# Substitutions in an antibody Fv against a helix-turn-helix regulator

The target is a helix-turn-helix transcriptional regulator from Lachnospiraceae.

Target sequence: MGCTAARIKQLRISKDETQKELAEAIGVSVMAVSKYENGLSVPSDDTKVKIARHYGVSVEWLFFKP

Starting Fv, numbered sequentially along each chain: VH: QVQLVQSGAEVKKPGSSVKVSCKASGGTYSYSDTSWVRQAPGQGLEWMGWILTNSGIKNYAQKFQGRVIITADESSNTAYMELNSLKSEDTAVYYCAKRIFRYDDDNGDSSKEIRDIWGQGTMVTVSS VL: DIVLTQTPLSLPVSLGDQASISCRSSQSLLSVSGNNKLHWYLQKPGQSPKLLIYKASNRASGVPDRFSGSGSGTDFTLKISRVEAEDLGVYFCSQAFEAPVQTFGAGTKLELK

Co-folded model of the target and the binder:
């Protein structure tokens, strides 16, 4: 499981959000969120921006920093 | 069990700064955040800000933006709140708090039980 | 900004009374998952706040069943079926709809007549 998947899950849990609530906020399916958090899919570039904006973090930190 | 122990009471002059510590001990957790909340004498609770300790990601209440600095030292399990340019209105008890989650499934999609663990509070008195 | 309005601000009771405290939110706290992001805290004299009810109606661990929460969206109620001496203190509602940002109602002081 990659750093990005763990970071997304941590951010979601820290805001007391369900996967459905995150999916709604970023305009994707619940299944897509589950795949992101389990390292089974990489979000599109547009979705990366939406996730980062939703949590108030940089795209660089969330998706590209080791 | 997780316990939060805060630094002792402080008396400060207007214009100075205060830095309150909050040390977590006991228990284990995968990810940790710390919130800071204050309460002026006889008043309600006021959220100041929050930090996600392992990443350093933080949010501050608009009222405190520019005056508050929240930091964490992961190696010592200690979070800090520094408030600058103190005024008499900043006289308050300052609390740290952590939220502990227990998940009801393998993915941690939802929590069956939420615990808030609060420090004992730190009285900061600002007087001339 | 979400504003929480508690009523009453002071609630004098006799031990054994039923008590009811209202919290109204300036906007809905109901998520798409059906979770009301509204919590209740009790602060006893000289103590830190303690979580009492989370997500409108769920009792925190160790909270007696004489405490119950209800409501959805913008209107929420905390009830105590029979007030005991240990229940005295200030009750706060809190919203976490904009987590990690958290706001609190002004508080309701439950006190003896």
């Amino acid at each position: 499981m990659g750093c990005t998947a763990a970071r997304i899950k941590q951010l979601r849990i820290s805001k007391d959000e369900t996967q459905k609530e995150l999916a709604e906020a970023i305009g994707v399916s619940v299944m897509a969120v589950s795949k992101y958090e389990n390292g089974l899919s990489v979000p599109s570039d547009d979705t990366k921006v939406k996730i980062a904006r939703h949590y108030g973090v940089s795209v660089e930190w969330l998706f590209f920093k080791p | 069990q997780v316990q939060l122990v805060q630094s002792g009471a402080e008396v400060k002059k207007p214009g100075s700064s205060v830095k309150v510590s909050c040390k977590a001990s006991g228990g284990t957790y995968s990810y940790s955040d710390t919130s800071w909340v204050r309460q002026a004498p006889g008043q309600g609770l006021e959220w100041m800000g929050w930090i996600l300790t392992n990443s350093g990601i933080k949010n501050y209440a608009q009222k405190f933006q520019g005056r508050v600095i929240i930091t964490a030292d992961e190696s010592s399990n200690t979070a800090y709140m520094e408030l600058n340019s103190l005024k008499s209105e900043d006289t308050a008890v300052y609390y740290c708090a952590k939220r502990i989650f227990r998940y009801d499934d393998d993915n941690g999609d939802s929590s069956k039980e939420i615990r808030d663990i609060w420090g004992q509070g730190t009285m900061v008195t600002v007087s001339s | 900004d979400i504003v929480l309005t508690q009523t009453p601000l002071s609630l004098p009771v006799s031990l054994g009374d039923q008590a009811s405290i209202s919290c109204r939110s300036s906007q809905s706290l109901l998520s798409v998952s059906g979770n009301n992001k509204l919590h209740w805290y009790l602060q006893k004299p000289g103590q830190s706040p303690k979580l009492l009810i989370y997500k409108a109606s769920n009792r925190a661990s160790g909270v007696p069943d004489r405490f119950s929460g209800s409501g959805s969206g913008t209107d929420f109620t905390l009830k105590i079926s029979r007030v005991e001496a240990e229940d005295l203190g200030v009750y706060f509602c809190s919203q976490a709809f904009e987590a990690p940002v958290q706001t609190f109602g002004a508080g309701t002081k439950l006190e003896l007549k």

All structures are modeled, and every effect on binding is an estimate that no experiment has tested.

## VH tryptophan 50 to isoleucine, VH leucine 52 to phenylalanine, VL serine 33 to threonine

Computed binding goes down with these three substitutions. In the parent sequence, VH Trp50 grazes target Ser14, VH Leu52 rests against target Gln10, and VL Ser33 hydrogen-bonds to target Thr18. The mutant cannot be placed reliably, so the cause is unresolved.

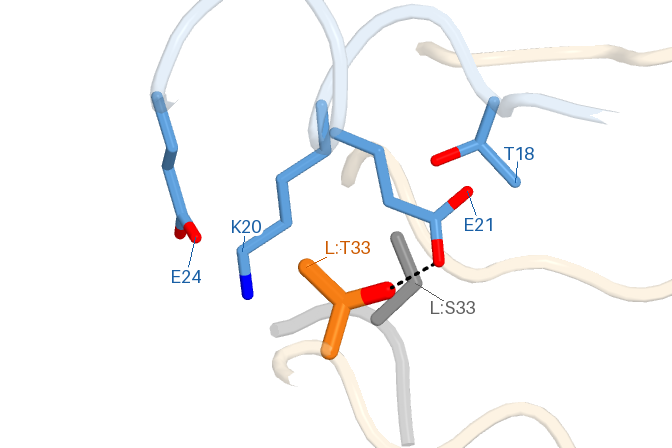
VL serine 33 to threonine near target Thr18, Lys20, Glu21 and Glu24, with the old side chain gray, the new orange and target residues blue. Throughout, dashed lines are the polar contacts of just the one model drawn; a bond that most other predictions lack is treated as absent in the text.

## VH serine 32 to methionine, VH serine 55 to phenylalanine, VL valine 32 to threonine

Predicted affinity is essentially unchanged, and the parent sequence stands. VH Phe55 extends the serine's contact with target Trp61 to Arg7 and Gln10, while VH residue 32 still lacks a stable partner. VL Thr32 trades packing for a hydrogen bond to target Glu24. Gains and losses may cancel.

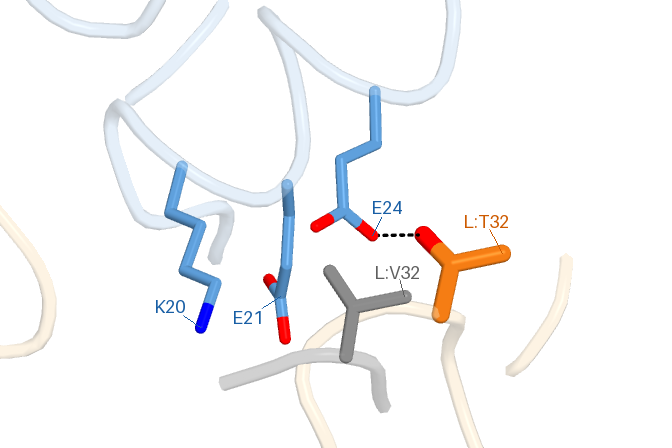
VL valine 32 to threonine near target Lys20, Glu21 and Glu24.

## VL serine 33 to tyrosine

Tyrosine here is disfavored by the calculation. Serine fits against target Thr18 and Glu21, hydrogen-bonding to the former. An aromatic ring may be too bulky, although the mutant yields no dependable structure to confirm this.

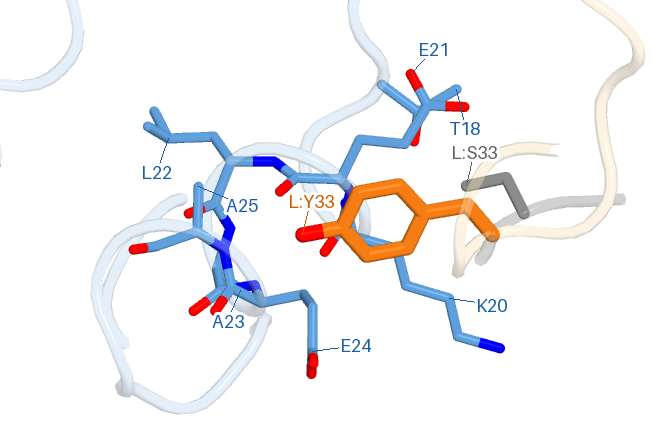
VL serine 33 to tyrosine, overlaid on the parent pose, near target Thr18 and Lys20 through Ala25.

## VH tryptophan 50 to asparagine

Asparagine leaves computed binding about level and is not kept. Both side chains only brush target Ser14. The Fv shifts, gaining a backbone hydrogen bond from VH Ser32 to target Gln10, which may offset the lost bond between VH Asn54 and that glutamine.

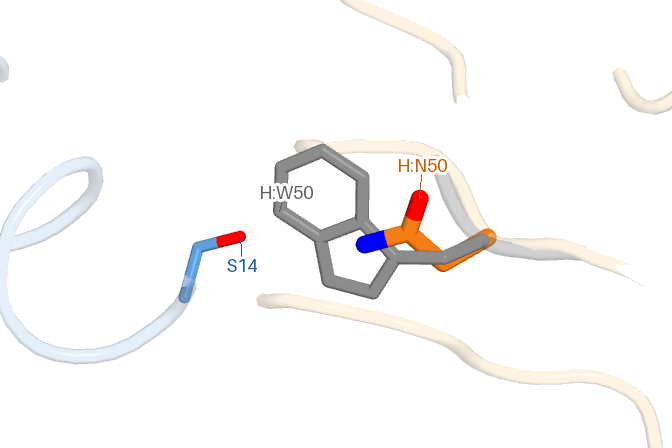
VH tryptophan 50 to asparagine near target Ser14, with the parent overlaid on the new pose.

## VL glutamine 102 to glutamate

Predicted affinity increases with glutamate, and this mutant becomes the parent sequence. Neither side chain consistently touches the target, so the effect is presumably indirect. Elsewhere, VH Asp33 gains a salt bridge to target Lys15, while VH Trp50 and Asn59 meet target Leu11 and Gly56, respectively.

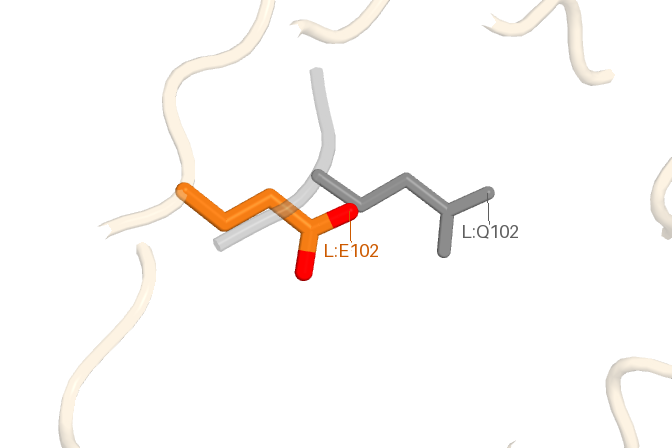
VL glutamine 102 to glutamate, with no target residue near enough to draw.

## VH aspartate 33 to threonine

This substitution is computed to be unfavorable. Neutral threonine lies against target Ser14 but cannot keep the aspartate's salt bridge to target Lys15. Other losses may contribute, including the bridge between VH Asp109 and target Arg12.

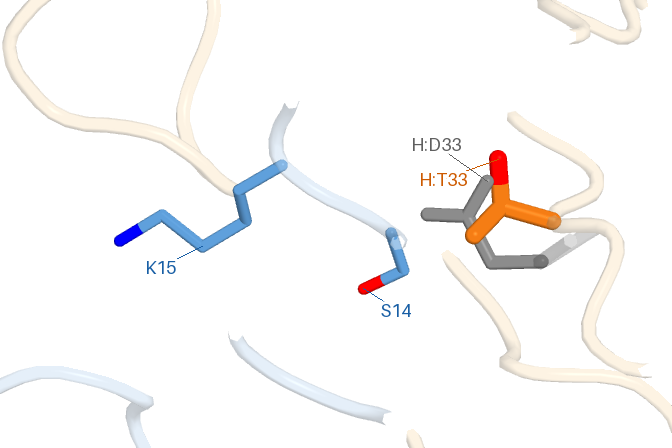
VH aspartate 33 to threonine near target Ser14 and Lys15.

## VL proline 100 to serine

Computed binding goes up sharply, and serine enters the parent sequence. It contacts target Tyr55 as proline does, but neighboring VL Ala99 now settles against target His54 and Tyr55. Removing the proline ring plausibly frees the CDR-L3 backbone to fit this helix end.

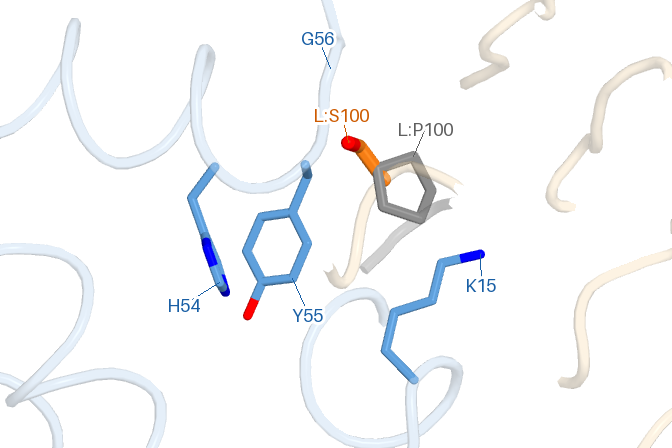
VL proline 100 to serine near target Lys15, His54, Tyr55 and Gly56.

## VL valine 32 to threonine

With this substitution alone, predicted affinity decreases. Valine lies across target Lys20, Glu21 and Glu24, whereas threonine retains only the Glu24 packing and adds a backbone hydrogen bond to Lys20. The two are similar in shape, suggesting that the carbon stems of these charged residues prefer a nonpolar partner.

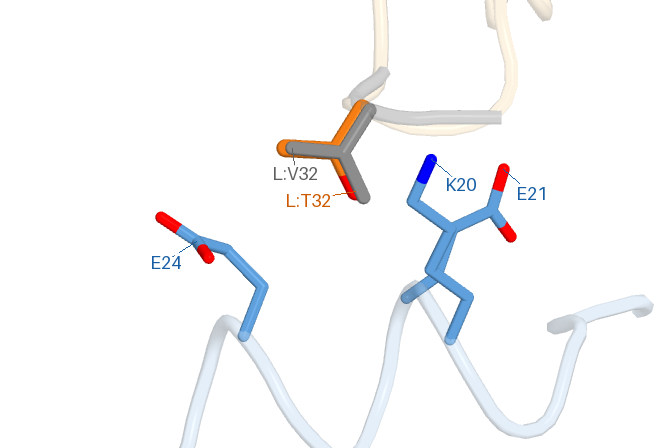
VL valine 32 to threonine beside target Lys20, Glu21 and Glu24.

## VL asparagine 35 to aspartate, VL serine 100 to proline, VL valine 101 to proline

The calculation strongly disfavors this mutant. VL Asp35 replaces a hydrogen bond to target Glu21 with a like charge, probably causing repulsion. VL Pro100 undoes the earlier gain and loses the packing against target Tyr55, while VL residue 101 has no stable contact either way. Their individual costs cannot be separated.

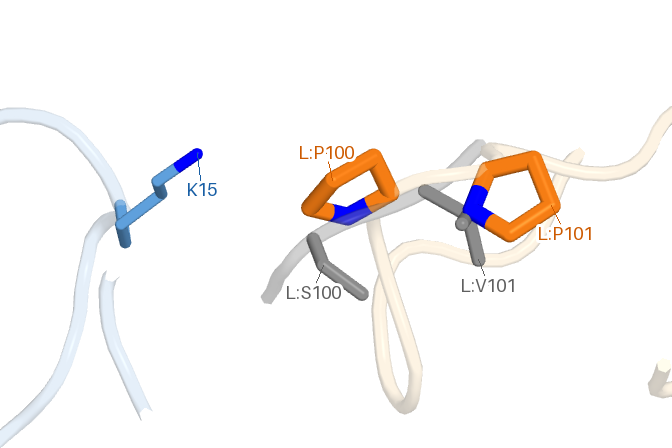
VL serine 100 to proline and valine 101 to proline near target Lys15, with the parent overlaid on the new pose.

## VH serine 30 to glutamate

Computed binding holds steady, and glutamate is not adopted. Unlike serine, it hydrogen-bonds to target Gln10, but through its backbone, leaving the new charge without an evident partner.

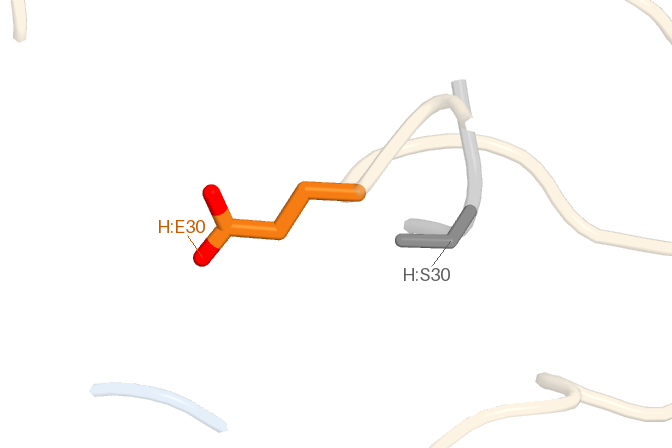
VH serine 30 to glutamate, with the parent overlaid on the new pose and no target residue near enough to draw.

## VL alanine 99 to proline

Proline is computed to be neutral, so alanine stays. Both sit against target Lys15, His54 and Tyr55, a patch that apparently accepts either compact, nonpolar residue.

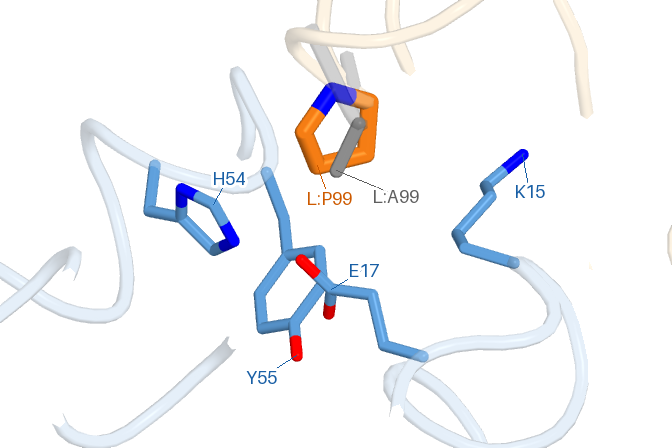
VL alanine 99 to proline near target Lys15, Glu17, His54 and Tyr55.

## VH asparagine 107 to serine, VH serine 111 to proline, VL serine 33 to aspartate

Predicted affinity decreases for this combination. VH Ser107 gives up a hydrogen bond to target Lys9, and VH Pro111 loses one to target Asp16. VL Asp33 preserves the bond to target Thr18 but brings negative charge beside target Glu21. Any of these could contribute.

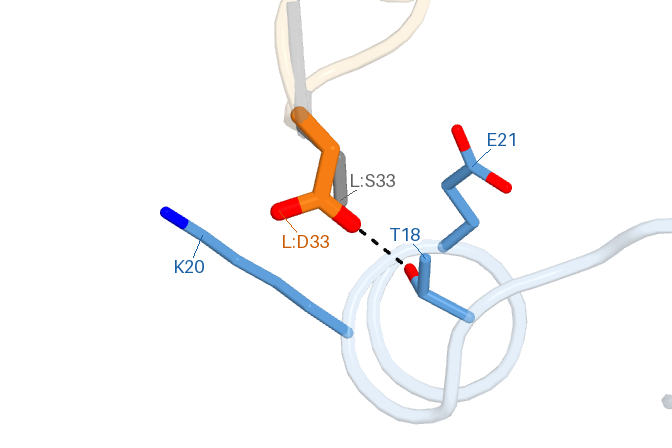
VL serine 33 to aspartate near target Thr18, Lys20 and Glu21.

## VH serine 55 to phenylalanine, VL serine 33 to threonine, VL lysine 37 to asparagine

Computed binding goes down steeply. In the parent sequence, VL Lys37 hydrogen-bonds to the backbone of target Asp16 and forms a salt bridge with target Glu21. VL Ser33 bonds to target Thr18, and VH Ser55 makes only glancing contacts. Losing the positive charge is a plausible cause, but the mutant's placement is too uncertain to tell.

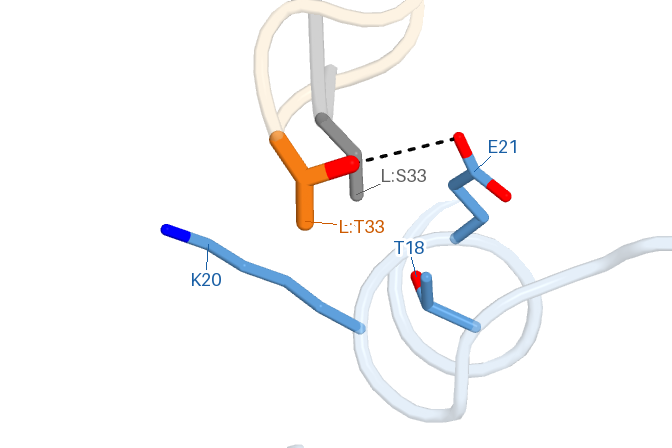
VL serine 33 to threonine near target Thr18, Lys20 and Glu21.

## VH phenylalanine 101 to arginine, VH serine 111 to tyrosine, VL lysine 37 to histidine

Together these are computed to be highly unfavorable. VH Arg101 exchanges aromatic packing against target Ser14 and Asp16 for a salt bridge to Asp16, and VH Tyr111 keeps a hydrogen bond there. VL His37 hydrogen-bonds to target Glu21 but lacks the lysine's salt bridge and backbone bond. The bridge from VH Asp33 to target Lys15 also disappears. New charge pairing apparently fails to cover these losses.

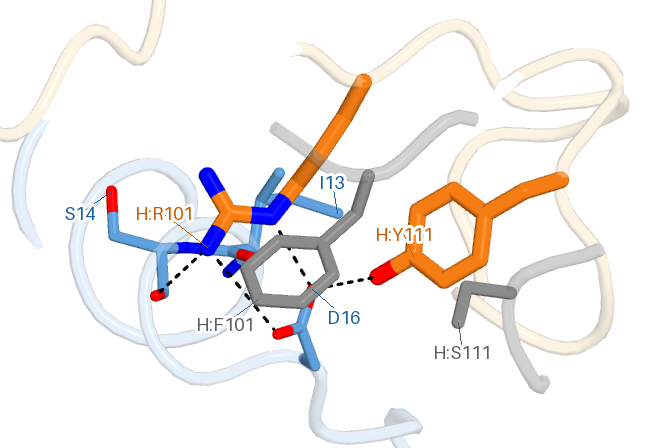
VH phenylalanine 101 to arginine and serine 111 to tyrosine near target Ile13, Ser14 and Asp16.

## VL serine 100 to phenylalanine

With phenylalanine, predicted affinity decreases greatly. The ring keeps the contact with target Tyr55 and adds Gly56, so contacts alone do not explain the drop. Since proline also trails serine, the position may need a small, flexible or polar residue.

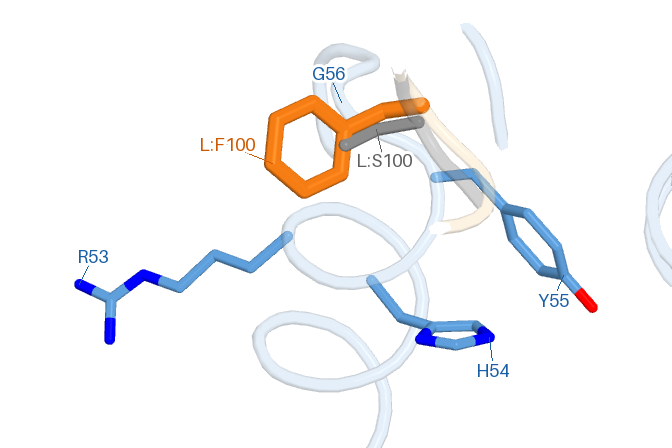
VL serine 100 to phenylalanine near target Arg53 through Gly56.

## VH aspartate 33 to threonine, VH asparagine 107 to threonine, VL alanine 60 to tyrosine

This mutant is favored by the calculation and becomes the parent sequence. VH Thr33 loses the salt bridge to target Lys15, VH Thr107 loses the hydrogen bond to target Lys9, and VL residue 60 still makes no lasting contact. VL Ala99 gains a backbone hydrogen bond to target Lys15, but the contacts otherwise explain little. VH Thr33 is unfavorable alone in an earlier parent, so context may matter, and no single substitution can be credited.

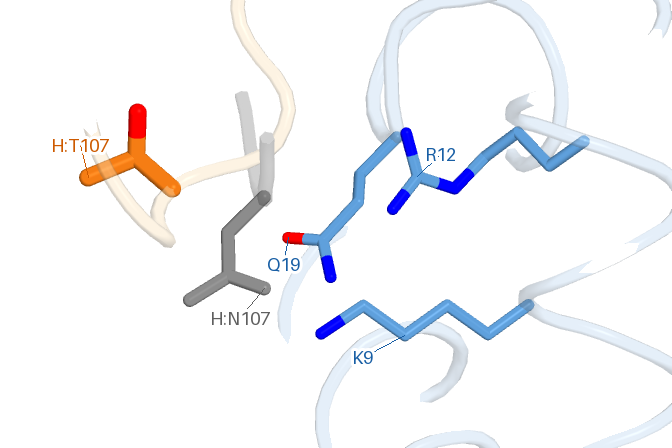
VH asparagine 107 to threonine near target Lys9, Arg12 and Gln19.

## VH serine 110 to threonine, VH serine 111 to methionine, VL alanine 99 to proline

Predicted affinity hardly moves, and the parent sequence is retained. VH Thr110 loses a marginal contact with target Thr18, and VH Met111 drops the hydrogen bond to target Asp16. VL Pro99 keeps the alanine's packing without its backbone bond to target Lys15. A new backbone bond from VH Thr107 to target Arg12 may compensate.

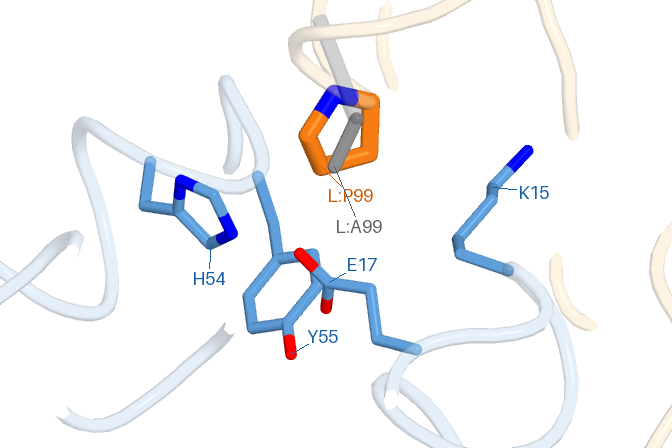
VL alanine 99 to proline beside target Lys15, Glu17, His54 and Tyr55.

## VH phenylalanine 101 to tyrosine

The calculation is indifferent to tyrosine, so phenylalanine remains. Both rings rest against target Ser14 and Asp16, and the added hydroxyl finds no apparent partner.

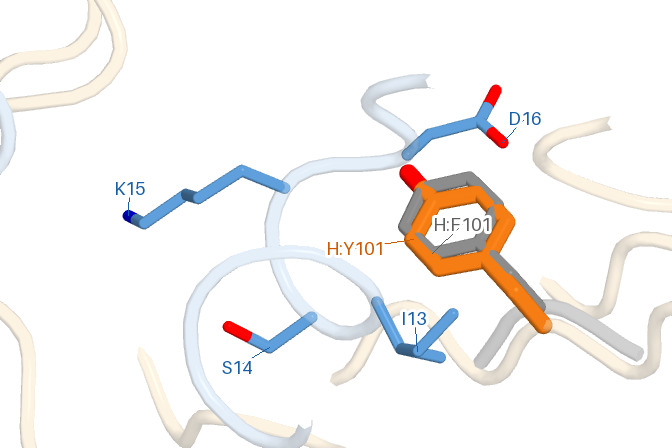
VH phenylalanine 101 to tyrosine near target Ile13 through Asp16.

## The final design and what the target favors

The best design carries VH aspartate 33 to threonine and asparagine 107 to threonine, with VL alanine 60 to tyrosine, proline 100 to serine and glutamine 102 to glutamate. Its computed binding is far above that of the starting Fv, and its interface is modeled with confidence.

Final sequence: VH: QVQLVQSGAEVKKPGSSVKVSCKASGGTYSYSTTSWVRQAPGQGLEWMGWILTNSGIKNYAQKFQGRVIITADESSNTAYMELNSLKSEDTAVYYCAKRIFRYDDDTGDSSKEIRDIWGQGTMVTVSS VL: DIVLTQTPLSLPVSLGDQASISCRSSQSLLSVSGNNKLHWYLQKPGQSPKLLIYKASNRYSGVPDRFSGSGSGTDFTLKISRVEAEDLGVYFCSQAFEASVETFGAGTKLELK

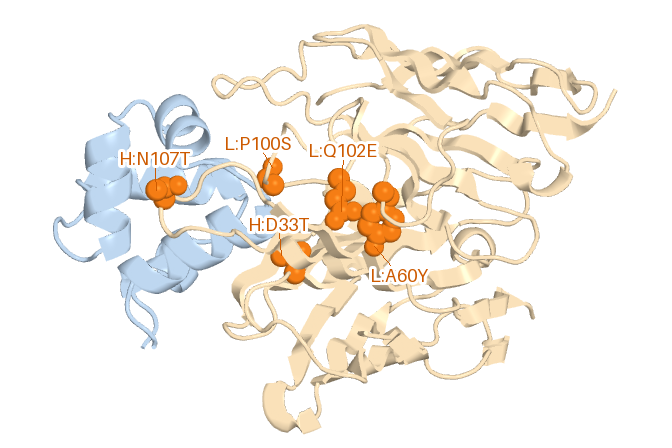
The final complex, with the target pale blue, the Fv pale orange and substituted side chains as orange spheres.

Around target Asp16 and Glu21, the predictions favor positive charges and hydrogen-bond donors, supplied by VL Lys37, Lys55, Ser31 and Asn35. Nearby, they prefer a small serine at VL 33 and a nonpolar valine at VL 32. Against target Lys15, His54 and Tyr55, they favor compact residues: alanine or proline at VL 99 and, especially, serine at VL 100.

VH provides much of the nonpolar packing, with Trp50, Leu52 and Ile57 covering target Gln10, Leu11, Val57 and Leu62, and either phenylalanine or tyrosine serving at VH 101. Positions without direct contacts, such as VL 102, also deserve attention.

The predictions argue against large rings at VL 33 or 100, proline at VL 100, and, on evidence from combined substitutions only, losing VL Lys37 or placing acidic residues beside target Glu21.